# Reshaping a nanobody against a peptidase S51-like protein

The starting design was a nanobody (VHH) of 123 residues, modelled against a peptidase S51-like protein from Bacillales, possibly just one domain of it.

Target: MSKILLTSNGFFTDVIKQHFLQLIKGHLASKKATIITTASQQKQTNKFAIKAKEDLLRMGFNQVDFTDVEFDKPDSLENYDVIYINGGNPFYLLYHLKKSGADSILKKLAKQDIVFVGVVLEQLFLDKT

Starting design: QVQLVETGGGLVQAGGSLRLSCAASGSTFRIYDMGWFRQAPGKEREFVATIDWGSGSPYYADSVKGRFTISRDNGKNMVYLQMHSLKPEDTAIYYCAARASEEEHTPEPEIYWGQGTQVTVSS

Modelled complex:
């Protein structure tokens, strides 16, 4: 069963942060996180992506990377315990998730003990009725 | 809720041009990212182009780069798709789409679709 935290503005409240911490098992220093920056033309310079990285590092993660599936191979996503999907243009994000094959990888990871945070998660994982 | 109406479709010869328009009504246009999608018979709906509400930055599918241009007029609540150098494979129903910007603290906003306009490109 996937562990999903829906937020359009990162960890901006203590409640969201505490819910995230409850989803994660074990020591955060042994966990890896990546932030998918594909939705923004600014990519890893996007201020919300930078803020999310700072928040995760402050929580105790030793490794927080950026991933951009517009240009990067999505196979690296399989190496993370936390996948944070940063905001931007949702049509552009979904296009590149499908084009790169990241959509299939993320759906596979959702069946594992992986924590997903951010946007478009319902459109990626759930049949909208 | 946003309602979207597409116009400007039609029959055109290969190499020709068309301009599609999408009129938006309801919520303010400036808080929505807008896009164009298309669906050919027997195929899945595919992304064509999108434009950010804030920056106005356009994004395109690889298959249409250099031939199509998306633009918007916030004062008229309109978004446009200028299509040049049309090919038979561009034949499809073209749909306008809108979704609230991710900068609007709204988790997983609904996507609004128009009814579509037919574009047919003869060889």

Numbering runs sequentially along each chain, not by an antibody scheme. All structures and effects on binding here were computed, and none was measured.

The nanobody sat across a helical patch of the target. Its Phe37, Phe47, Ala97, Arg99 and Ile111 surrounded target Phe91, while Phe47, Ala61 and Asp62 met target Tyr95. In CDR2, Thr50 and Asp52 hydrogen-bonded to target Asn89. Framework residues Glu44 and Asp62 formed salt bridges with target Lys98 and Lys99, respectively.

Each variant was built on the reference, the leading design at that point, and compared with it.

## 1. E102K+H105Y

In CDR3, Glu102 lay against target Gly87 and Val119, and His105 grazed target Ser8. The pair was expected to leave the complex about as stable as before and was not kept. Neither new side chain held a lasting contact, suggesting that the old ones had contributed little.

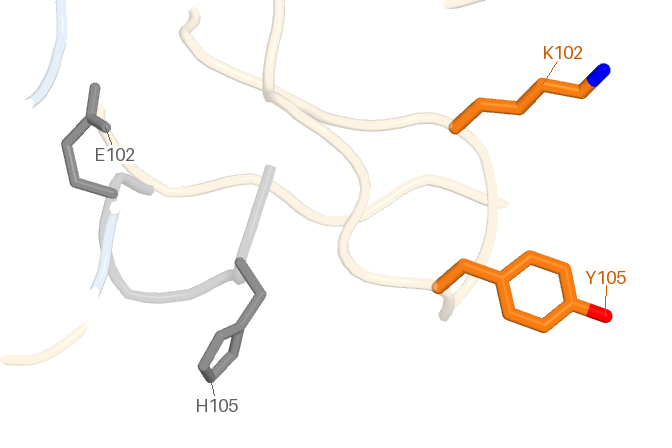
E102K+H105Y, with old side chains gray and new ones orange; target residues, blue in the close-ups, are too distant to appear here. In every panel, a dashed line is a polar contact in that particular model; a bond that most other predictions lack is treated as absent in the text.

## 2. R99W

Arg99 of CDR3 rested on target Pro90 and Phe91. The change seemed to hurt predicted binding and was dropped. The variant could not be placed reliably, so its contacts are unknown, but a rigid indole may fit poorly where a flexible arginine can bend.

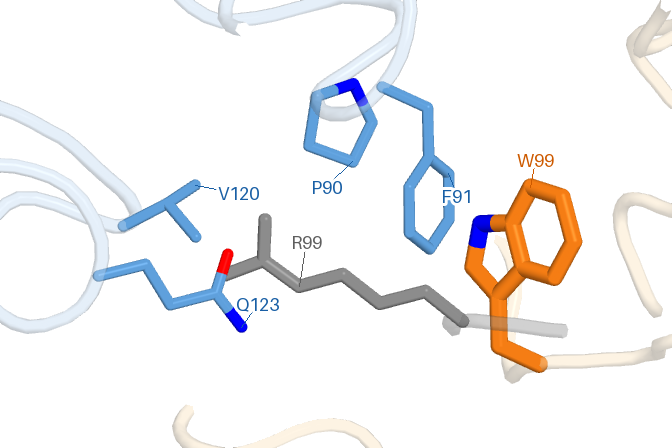
R99W with target Pro90, Phe91, Val120 and Gln123.

## 3. D33G+Y59G

Asp33 of CDR1 touched target Pro90, and Tyr59 of CDR2 lay against target Gln41 and Tyr92. As modelled, the pair severely impaired binding, and the starting design remained the reference. No dependable binding position emerged. Glycines remove packing surface and loosen the backbone, and either change could have been responsible.

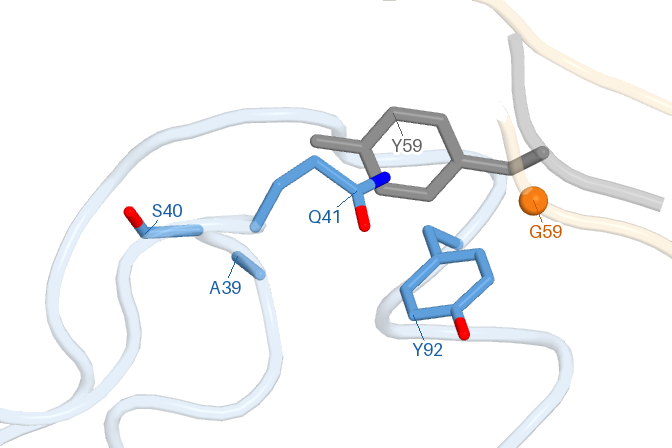
Y59G with target Ala39, Ser40, Gln41 and Tyr92.

## 4. T106S

Thr106 of CDR3 only brushed target Ser8. The prediction was better binding, and this variant became the reference. Ser106 made the same light contact, but the nanobody repositioned and its Tyr59 gained a hydrogen bond to target Gln41. Losing a methyl group may have let the loop settle differently; the local contacts do not explain the gain.

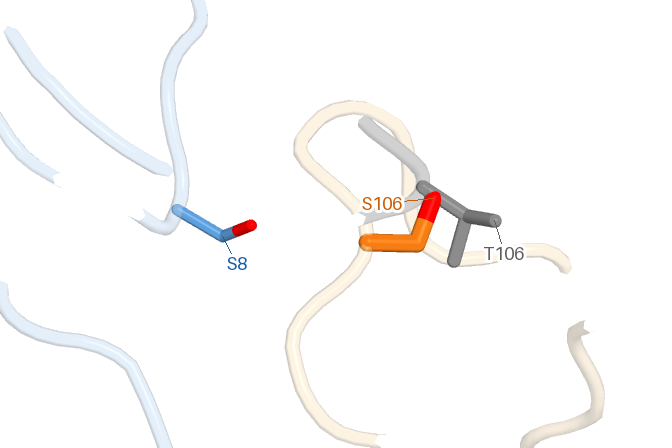
T106S beside target Ser8.

## 5. R99W

In the reference carrying Ser106, Arg99 leaned on target Pro90. Tryptophan was expected to weaken the complex greatly and was rejected. Trp99 reached target Phe91 as the nanobody moved. New contacts appeared elsewhere, but binder Asp33 and Phe47 both lost Phe91, so the indole probably disrupted the existing packing around that ring.

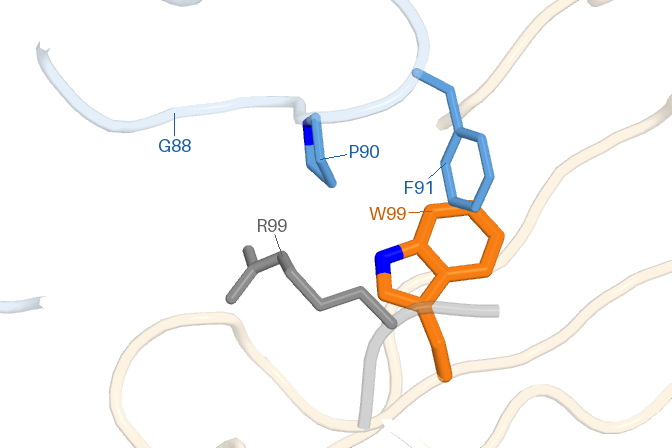
R99W with target Gly88, Pro90 and Phe91.

## 6. D52E+P107Y

Asp52 of CDR2 now only skimmed target Gln41 and Asn89, while Pro107 of CDR3 touched target Thr7. The pair looked neutral for predicted binding, so the reference stood. Glu52 stayed marginal. Tyr107 met target Ser8, Asn9 and Gly87 and made a backbone-to-backbone hydrogen bond with Ser8, but binder Thr50 lost target Phe91. The gains and the loss may have cancelled.

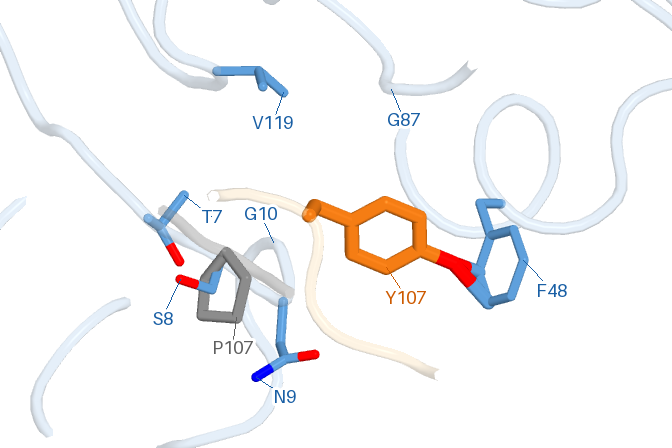
P107Y with nearby target residues, including Thr7, Ser8, Asn9 and Gly87.

## 7. D52W+E108N

Asp52 had only slight contact with target Gln41 and Asn89, and Glu108 of CDR3 lay against target Leu6. Together the changes appeared to enhance binding in the model, and both were carried forward.

Trp52 spread over target Gln41, Asn89 and Tyr92, and Asn108 hydrogen-bonded to target Ser8 and Asn9. Binder Tyr59 left Gln41 for target Tyr95 and His96, forming a hydrogen bond with the histidine. An indole offers a broad face to amides and aromatic rings, while a neutral amide suits a polar loop. This variant alone could not divide the credit.

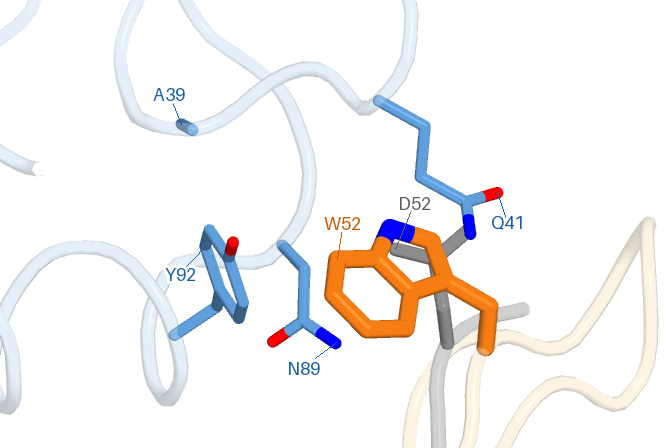
D52W with target Ala39, Gln41, Asn89 and Tyr92.

## 8. E102W+I111M

Glu102 had no persistent partner by now, whereas Ile111 of CDR3 nestled against target Pro90, Phe91 and Gln123. The prediction was much worse binding, and neither change was kept. Trp102 found target Gly87 and Gly88, but the nanobody shifted, Met111 retained only Phe91, and binder Arg99 lost its hydrogen bond to the Gly88 backbone. The new contact may have come at the expense of central packing.

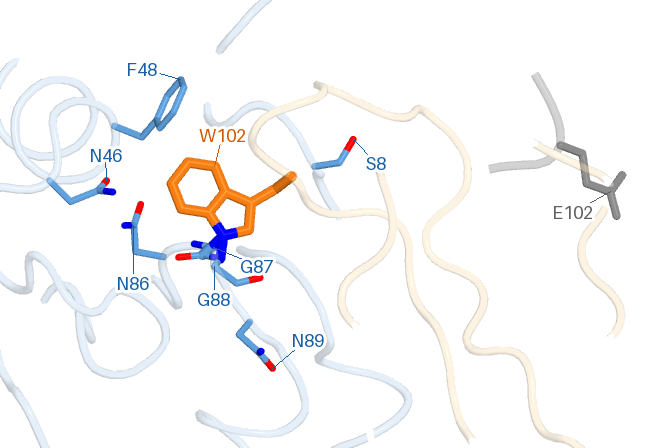
E102W with nearby target residues, including Asn86, Gly87, Gly88 and Asn89.

## 9. W53V+I111M

Trp53 of CDR2 had no regular contact with the target, and Ile111 still met target Pro90, Phe91 and Gln123. The pair was expected to weaken the complex and was set aside. Val53 remained out of contact and Met111 kept the same partners, so the contacts give no explanation. Methionine appeared in both this loss and the previous one, hinting that branched isoleucine fits better, though Trp53 might also have supported its loop.

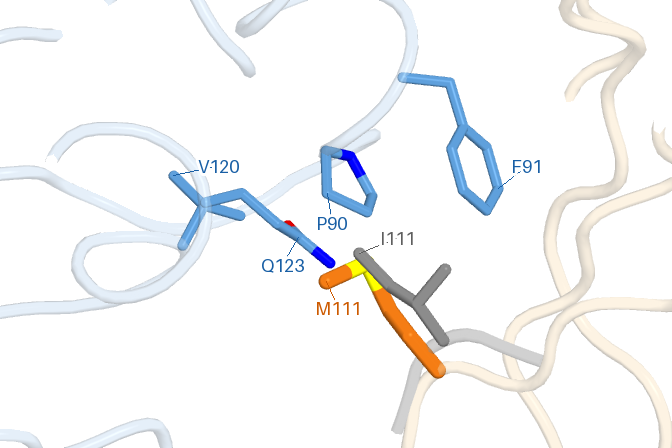
I111M with target Pro90, Phe91, Val120 and Gln123.

## 10. R99W

In this reference, Arg99 touched target Pro90 and hydrogen-bonded to the backbone of target Gly88. The change seemed to hurt predicted binding badly and was discarded. Trp99 contacted target Asn89, Pro90 and Phe91, but the hydrogen bond vanished, the nanobody moved, and its Asp33 lost Asn89 and Phe91. Again, the ring seemed to make room by displacing neighbours.

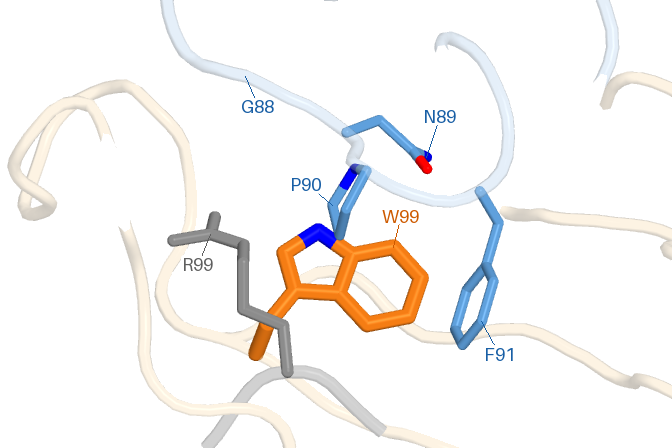
R99W with target Gly88, Asn89, Pro90 and Phe91.

## 11. E102W+H105R

Neither Glu102 nor His105 consistently reached the target. As modelled, the pair left binding essentially unaffected, and the reference was retained. Trp102 found no stable partner, while Arg105 touched target Phe48 and hydrogen-bonded to the backbone of target Ser8. Binder Pro107 also gained contacts, but Arg99 lost its bond to target Gly88, possibly offsetting them.

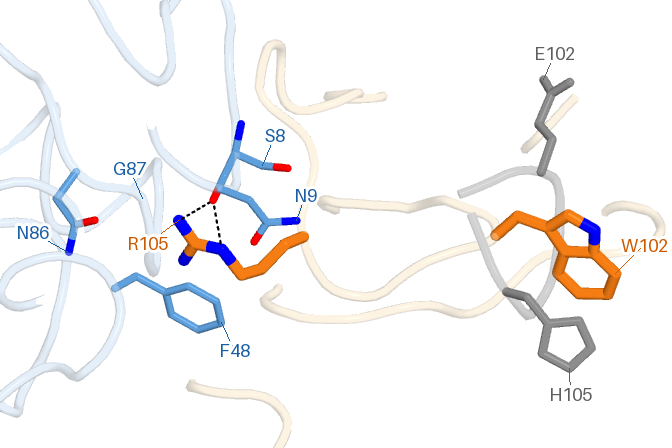
E102W+H105R with target Ser8, Asn9, Phe48, Asn86 and Gly87.

## 12. D33N+R99W

Asp33 lay against target Asn89 and Phe91, with Arg99 engaging target Gly88 and Pro90. Far worse binding was predicted, and the pair was rejected. The nanobody changed position, leaving Asn33 without a lasting contact and Trp99 touching only Asn89. Binder Phe47 lost Phe91, Thr50 lost its bond to Asn89, and Tyr59 lost target Tyr95. Given its effect alone, Trp99 was the likelier cause.

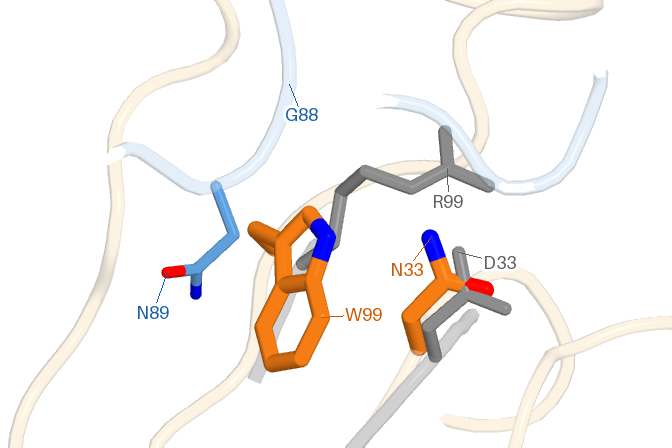
D33N+R99W with target Gly88 and Asn89.

## 13. M34Y

Met34 of CDR1 made only a glancing contact with target Phe91. Tyrosine was expected to weaken the complex and was not adopted. Its contact was equally faint, so the interface offers no explanation. This side chain usually points into a nanobody's core, where a larger ring could disturb the support for CDR1.

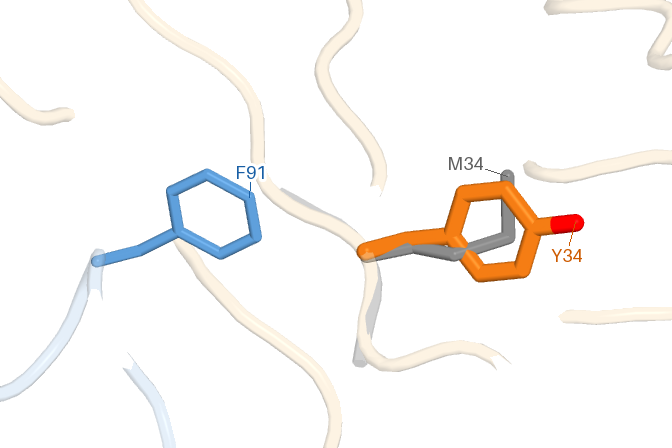
M34Y near target Phe91.

## 14. W52D

Trp52 covered target Gln41, Asn89 and Tyr92. Restoring aspartate seemed to hurt predicted binding sharply, so tryptophan stayed. Asp52 hardly reached Gln41 and Asn89, and binder Tyr59 returned to Gln41, giving up target Tyr95 and His96. Because Asn108 was still present, this isolated the value of Trp52, which probably both supplied packing and positioned Tyr59.

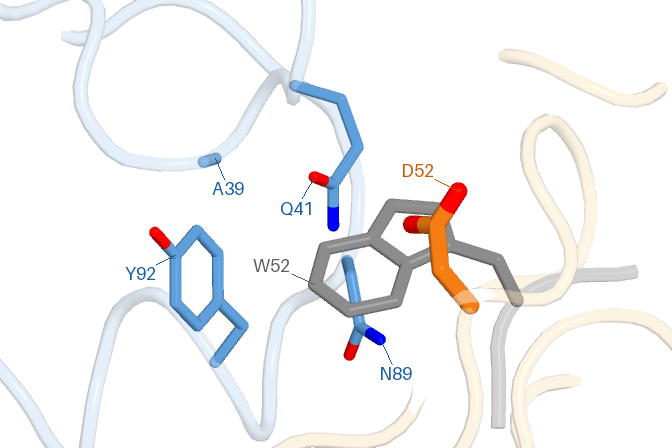
W52D with target Ala39, Gln41, Asn89 and Tyr92.

## 15. T50Q+A98V

Thr50 of CDR2 hydrogen-bonded to target Asn89, and Ala98 of CDR3 lay just within reach of target Phe91. The modelled pair strongly impaired binding and was dropped. Gln50 kept the bond and added contact with Phe91, while Val98 remained marginal. The contacts do not account for the loss, although either larger side chain could have caused crowding.

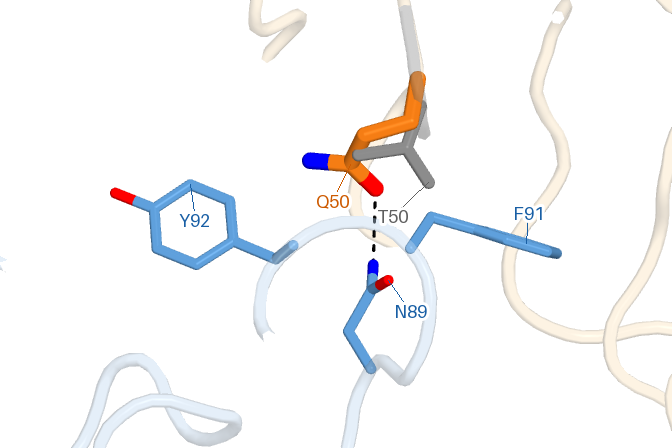
T50Q with target Asn89, Phe91 and Tyr92.

## 16. D33S+R99N

Asp33 touched target Asn89 and Phe91, while Arg99 rested on target Pro90 and bonded to the Gly88 backbone. The prediction was better binding, and this variant became the reference. Ser33 kept Phe91, and Asn99 lay against both Pro90 and Phe91, without the Gly88 bond. Smaller, uncharged side chains may sit more comfortably beside this nonpolar patch, though neither change was tested alone.

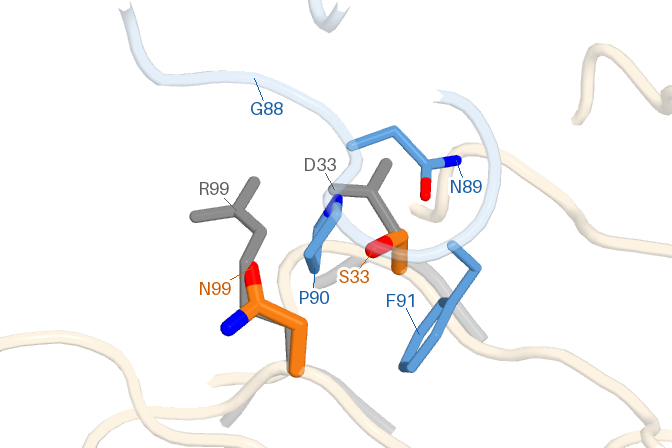
D33S+R99N with target Gly88, Asn89, Pro90 and Phe91.

## 17. W52D+N99H

Trp52 lay over target Gln41, Asn89 and Tyr92, and Asn99 met target Pro90 and Phe91. The pair was expected to weaken the complex and was not kept. Asp52 hydrogen-bonded to Asn89 and His99 preserved the contacts of Asn99, but binder Ser33 lost Phe91, and Tyr59 lost target Tyr95 and its bond to His96. The earlier reversal points to losing Trp52 as the likely cause, leaving histidine's effect uncertain.

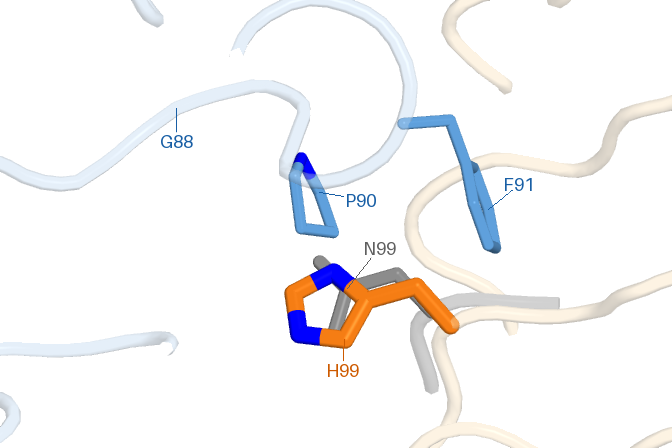
N99H with target Gly88, Pro90 and Phe91.

## The final design

The best design was variant 16, carrying D33S+D52W+R99N+T106S+E108N. It was predicted to bind far better than the starting design, and its interface was modelled with confidence.

Final design: QVQLVETGGGLVQAGGSLRLSCAASGSTFRIYSMGWFRQAPGKEREFVATIWWGSGSPYYADSVKGRFTISRDNGKNMVYLQMHSLKPEDTAIYYCAANASEEEHSPNPEIYWGQGTQVTVSS

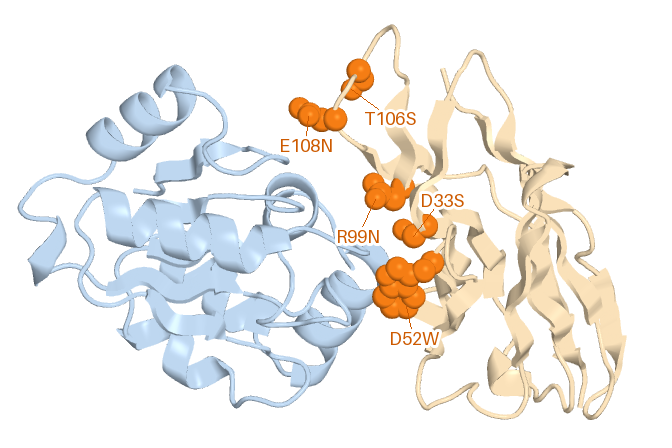
The whole final complex, with the target pale blue, the binder pale orange and the side chains that differ from the start as orange spheres.

## What this target wants from a binder

The predictions favor a snug enclosure of target Phe91, supplied here by binder Phe37, Phe47, Ala97 and Ile111, with small, neutral Ser33 and Asn99 alongside. The clearest single preference is for a broad aromatic side chain at binder position 52, covering target Gln41, Asn89 and Tyr92. Tyr59 extends that surface to target Tyr95 and His96.

Around the edge, the favored design uses short polar residues: Thr50 bonds to target Asn89, Asn108 bonds to target Ser8, and serine is preferred to threonine at 106. Its acidic Glu44 and Asp62 pair with target Lys98 and Lys99, though neither was varied.

The predictions argue against tryptophan at binder position 99, a return to aspartate at 52, and tyrosine at 34. Methionine at 111, glycines at 33 and 59, and larger residues at 50 and 98 also look unfavorable, but were seen only in paired changes. Extra contacts from positions 105 and 107 brought no predicted net benefit, so preserving the fit around target Phe91 and Tyr92 appears to matter more than reaching farther.